# Fitting a nanobody to the helices of a VbhA domain

A surface that mixes exposed isoleucines with glutamates and lysines makes competing demands. A binder has to shield the greasy side chains from water while leaving the neighboring charges solvated or paired. That is the problem posed by this site on an antitoxin VbhA domain-containing protein from Eubacteriales.

Target sequence: MIGISQNTKLEIAVEIMAAKIAKTSKEGYTINDEKMQQLIKERNEMYIGNEDIINKIIKEYGSEIKRDYNNI

Starting nanobody: EVKLVESGGGLVQPGGSLRLSCAASGFISGIFRTAWYRQTPGKQRDLVADIFRSGRTNYGDSVKGRFTISRDNTKNTVYLQMNSLKPEDTAVYYCTAVSYDEDDGGSLRESWGQGTQVTVSS

All structures and binding outcomes here are predictions from modeled interfaces, not measurements. Numbering runs sequentially along each chain, without an antibody scheme.

At the start, the nanobody's CDR1 loop reaches target I12, I16 and K66, CDR2 faces target E11 and E15, and CDR3 extends from target I4 to the helix carrying I58. Each round modifies the best design so far.

## CDR1 and CDR2 against the helices

In round 1, the CDR1 replacement F32W is expected to enhance affinity, and it is carried forward. Phenylalanine touches target I12, I16 and K66, while tryptophan keeps the isoleucines and trades K66 for E15. Its larger ring plausibly covers this patch more fully. In CDR3, Y100 shifts its hydrogen bond from the backbone of target K59 to that of I58.

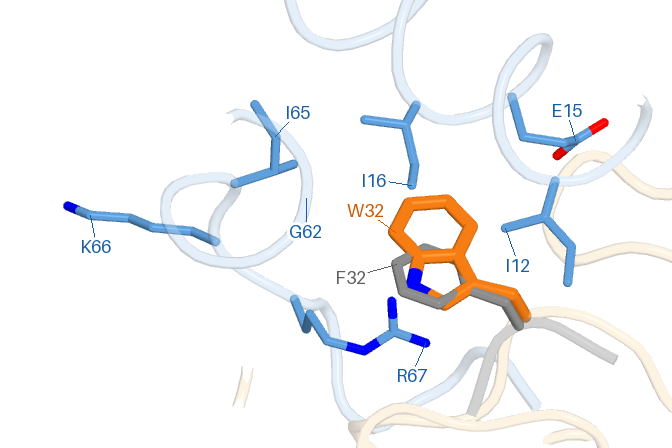
F32W near target I12, E15, I16 and K66, with the old side chain gray, the new one orange and target residues blue. Here and below, any dashes link polar atoms that lie close in one sampled model; the discussion ignores those that don't recur across predictions.

Round 2 pairs F52T in CDR2 with R109K in CDR3, giving a poorer predicted binder that is set aside. Threonine hydrogen-bonds to target E15 but gives up the ring's contacts with E11 and I12, and binder R56 loses its salt bridge to target E11. Binder position 109 stays peripheral, so lost nonpolar cover at 52 is a plausible cause.

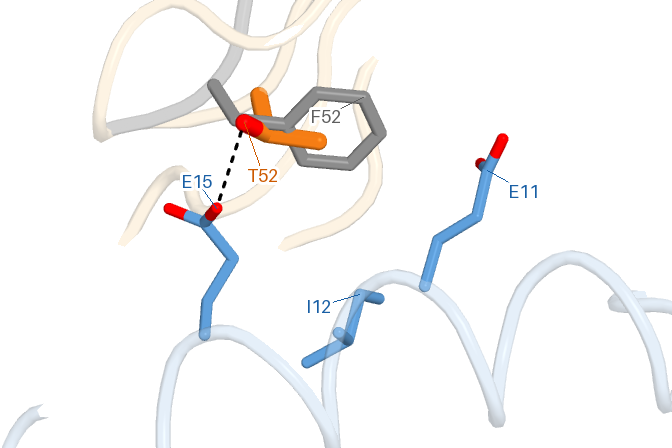
F52T beside target E11, I12 and E15.

The round 3 combination, T34M in CDR1 and R56K in CDR2, is predicted to be harmless but no help, and is not kept. Neither side chain at 34 steadily engages the target. Arginine forms salt bridges with target E11 and E15 and bonds to the E11 backbone. Lysine retains only the E11 bridge, which may suffice in this setting.

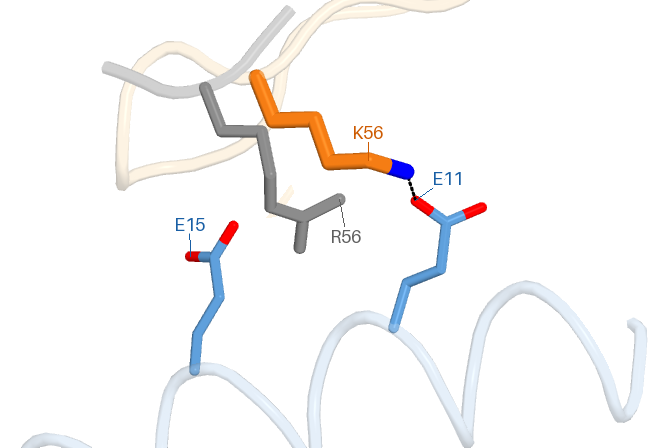
R56K beside target E11 and E15.

Round 4 combines S29T in CDR1 with F52N and is expected to reduce affinity sharply, so both are dropped. Beforehand, serine rests against target Y69, and phenylalanine against E11, I12 and E15. Afterward, the complex cannot be modeled reliably. A small polar residue at 52 is again suspect, though S29T may contribute.

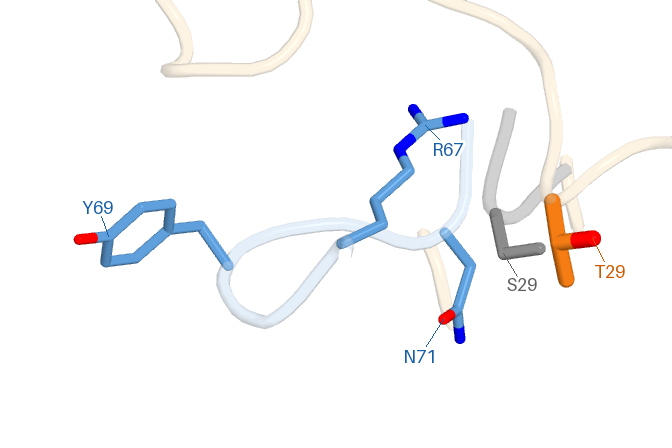
S29T near target R67, Y69 and N71.

W32Y, alone in round 5, is expected to hurt. Tyrosine still meets target I12 and I16 and adds a hydrogen bond to the G62 backbone, but loses touch with E15. The new bond apparently cannot make up for the smaller ring, and tryptophan stays.

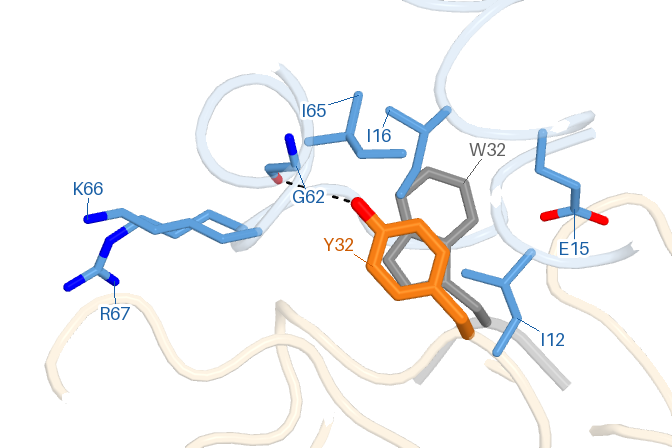
W32Y among target I12, E15, I16 and G62.

Round 6 tries W32Y with a nearby CDR1 replacement, G30W, and the pair is predicted to be harmful. Glycine only grazes target R67, whereas the new tryptophan lies against K66, Y69 and N70. Tyrosine again lacks the contact with target E15. The added surface does not rescue the design, and neither replacement is retained.

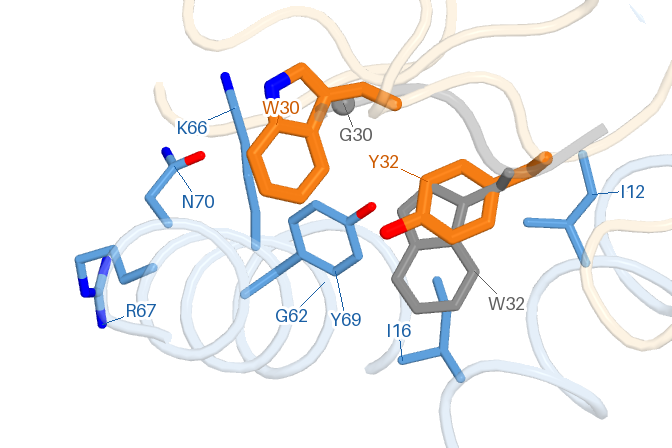
W32Y and G30W with target I12, I16, K66, Y69 and N70.

## CDR2, CDR3 and the charged rim

Round 7 changes CDR2 with F52L and R53I, producing a better predicted binder that becomes the best design so far. Leucine keeps contact with target E11 and E15 but not I12. Isoleucine replaces an arginine that sits close to the positive target R67, and settles against K66 and Y69. Relief of charge repulsion is a reasonable explanation, though neither replacement is tested alone. The backbones of binder S29 and I31 also gain hydrogen bonds to target K66.

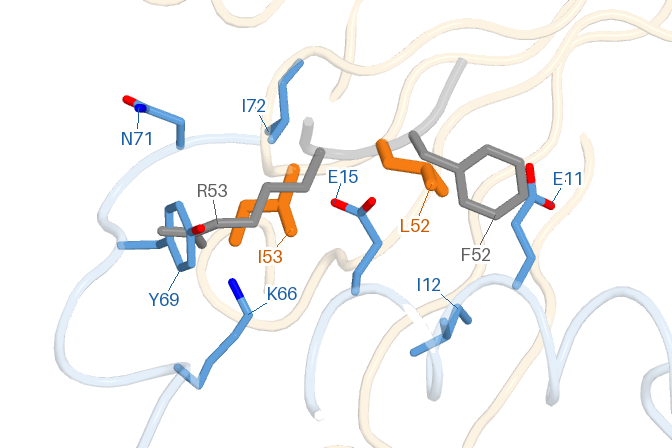
R53I and F52L with target E11, I12, E15, K66 and Y69.

In round 8, G105E in CDR3 is expected to leave affinity about the same, and glycine remains. It has no consistent partner at this stage, and glutamate merely brushes target S63, so the added charge probably stays in water.

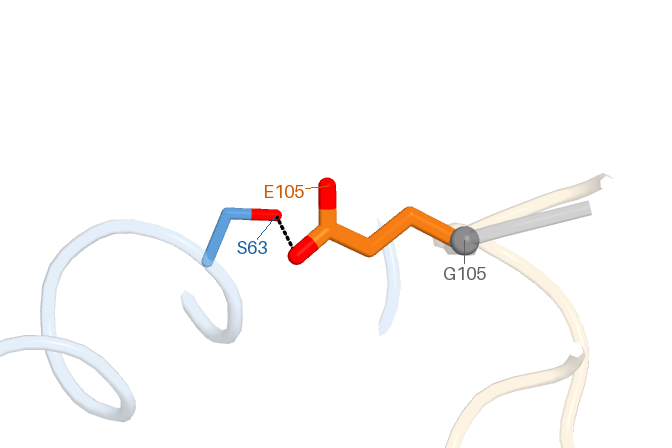
G105E near target S63.

Round 9 joins I28V in CDR1 to the reversal L52F. The pair is predicted to be harmless, with no gain, and is not adopted. Phenylalanine recovers target I12, while valine loses isoleucine's contact with target I72. These effects may cancel, or both may be small.

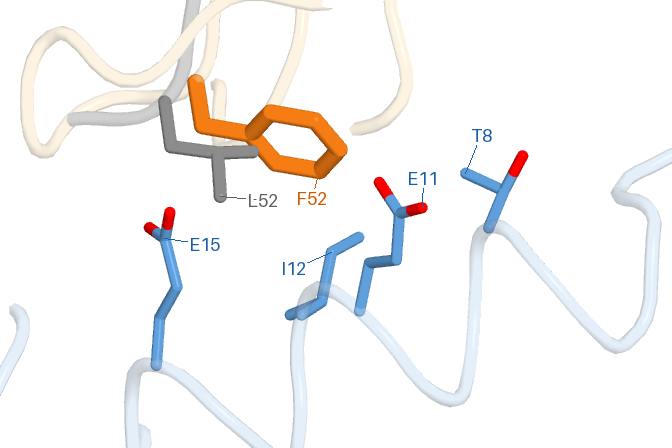
L52F beside target T8, E11, I12 and E15.

## The target's tail and the patch under CDR3

The CDR1 replacements I28P and I31W, in round 10, are expected to hurt and are discarded. Both isoleucines touch target I72, and neither successor does. The backbone bond from binder position 31 to target K66 passes to binder G30, and framework R71 also releases target I72. A rigid proline and a bulky ring may reshape the loop unfavorably.

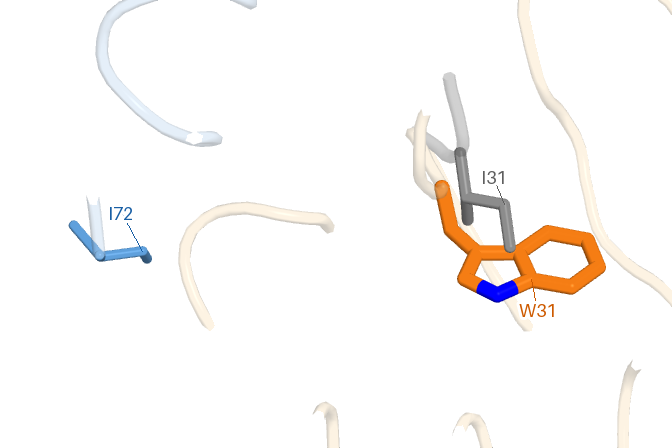
I31W near target I72.

Round 11 makes R33S in CDR1 and L108A in CDR3, yielding a far poorer predicted binder that is not kept. Arginine had supplied contact with target T8 and a salt bridge to E11, and leucine had covered target I58. No dependable bound structure emerges with the shorter side chains. One or both long ones probably help seat the nanobody.

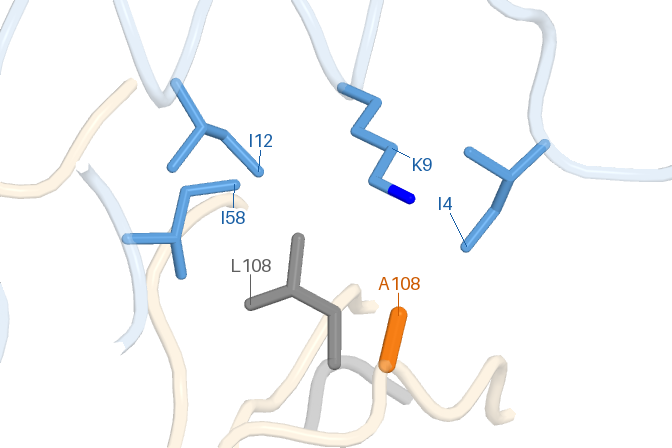
L108A among target I4, K9, I12 and I58.

In round 12, I28T in CDR1 and V98T in CDR3 are together expected to enhance affinity, and both carry forward. Binder T28 lets go of target I72, while T98 touches target I12 just as the similarly shaped valine does.

The larger change lies along CDR1. Its backbone bonds to target K66 give way to main-chain pairing of binder G30 with target Y69 and binder I31 with target N71, which binder F27 now also touches. This new fit to the target's C-terminal tail may explain the gain, but neither replacement can take sole credit.

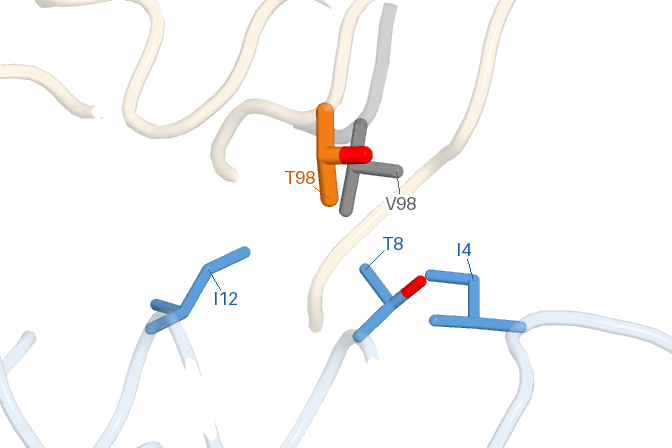
V98T beside target I4, T8 and I12.

## Edges and center of the interface

Round 13, with N58A in CDR2 and R109Q in CDR3, is predicted to be very harmful, and both are rejected. Alanine removes a hydrogen bond to target E11, which gains a salt bridge from binder R33 but also sits near the like-charged binder D50. Glutamine, like arginine, only skims target I4. CDR1 loses its main-chain pairing with the tail too, so the damage may have several sources.

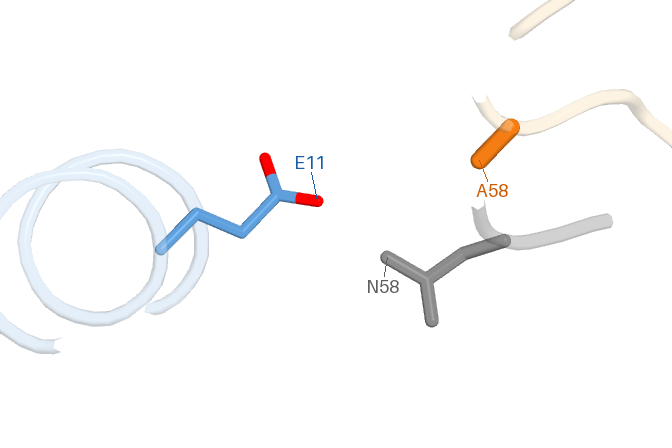
N58A beside target E11.

S29T and I53Y, combined in round 14, are expected to reduce affinity and are left behind. Serine and threonine at 29 both make only glancing contact. Tyrosine keeps target Y69 and adds I65, but binder W32 loses target E15 and Y69, and binder R33 loses its hydrogen bond to target T8. The bigger ring may compete with W32 for space.

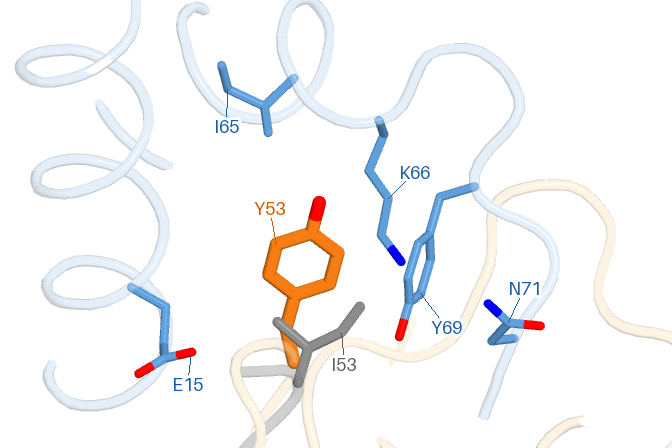
I53Y among target E15, I65, K66 and Y69.

Round 15 tests R109E alone, and it is expected to hurt, so arginine stays. Either side chain scarcely reaches target I4, so direct contacts do not explain the result. CDR1 returns from tail pairing to its earlier bonds with target K66, suggesting an indirect effect of the charge reversal.

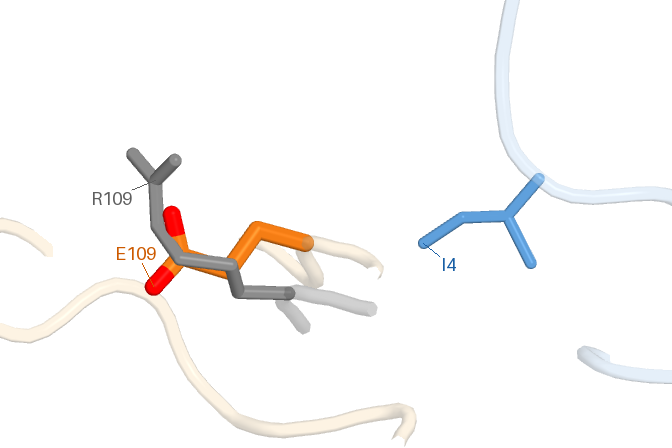
R109E near target I4.

Round 16 restores the original phenylalanines through W32F and L52F, making a much poorer predicted binder that is abandoned. Binder F32 keeps target I12 and I16 but exchanges E15, I65 and Y69 for G62 and K66. Binder F52 regains target I12, yet the tail pairing disappears. Rounds 1 and 9 point to the loss of tryptophan as the likelier cause.

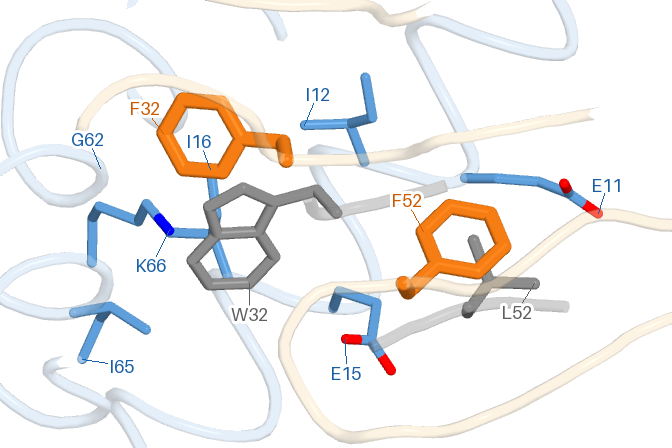
W32F and L52F with target E11, I12, E15, I16, I65 and K66.

In round 17, R56K with T98Q is predicted to be harmful, and neither is kept. Glutamine reaches beyond target I12 to I4 and T8, but lysine forfeits arginine's salt bridges to target E11 and E15 and its contact with V14. The tail pairing goes as well. Since R56K is tolerated in round 3, the cost may come from glutamine or from the changed surroundings of lysine.

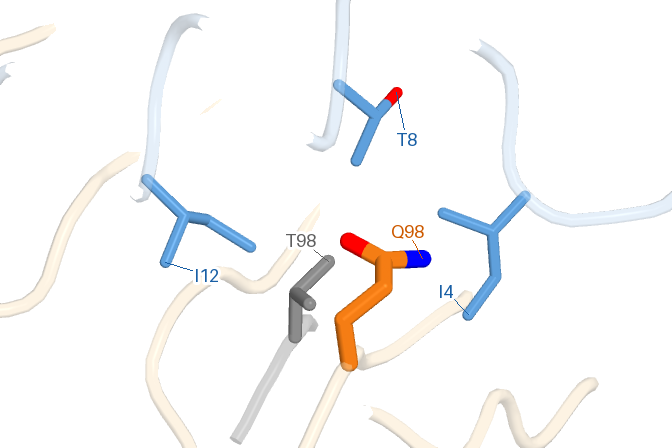
T98Q beside target I4, T8 and I12.

## What this surface asks of a binder

The best design overall comes from round 12. It carries I28T, F32W, F52L, R53I and V98T, has a confidently modeled interface, and is a far better predicted binder than the starting nanobody.

Final sequence: EVKLVESGGGLVQPGGSLRLSCAASGFTSGIWRTAWYRQTPGKQRDLVADILISGRTNYGDSVKGRFTISRDNTKNTVYLQMNSLKPEDTAVYYCTATSYDEDDGGSLRESWGQGTQVTVSS

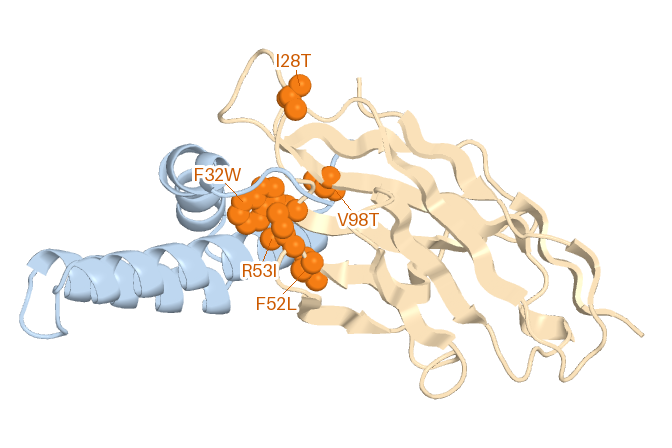
The whole final complex, with the target pale blue, the binder pale orange and side chains that differ from the start as orange spheres.

The predictions favor a broad aromatic anchor at binder position 32, where tryptophan spans target I12, E15, I16, I65 and Y69 and outperforms phenylalanine and tyrosine. Beside it, they favor leucine or phenylalanine at 52 and a compact hydrophobic residue at 53. Binder S54, R56 and N58 supply polar partners for target E11 and E15, and binder R33 holds target T8.

In CDR3, T98, Y100 and L108 cover the region around target I12 and I58. The favored design, with threonines at 28 and 98, also pairs its CDR1 backbone with the target's tail, an arrangement that several poorer variants lose.

The predictions argue against glutamate at binder position 109. More tentatively, because the replacements come in pairs, they discourage small polar residues at 52, extra bulk at 30, 31 or 53, and shortening R33, N58 or L108. An added contact is worth judging by what the neighboring residues give up to accommodate it.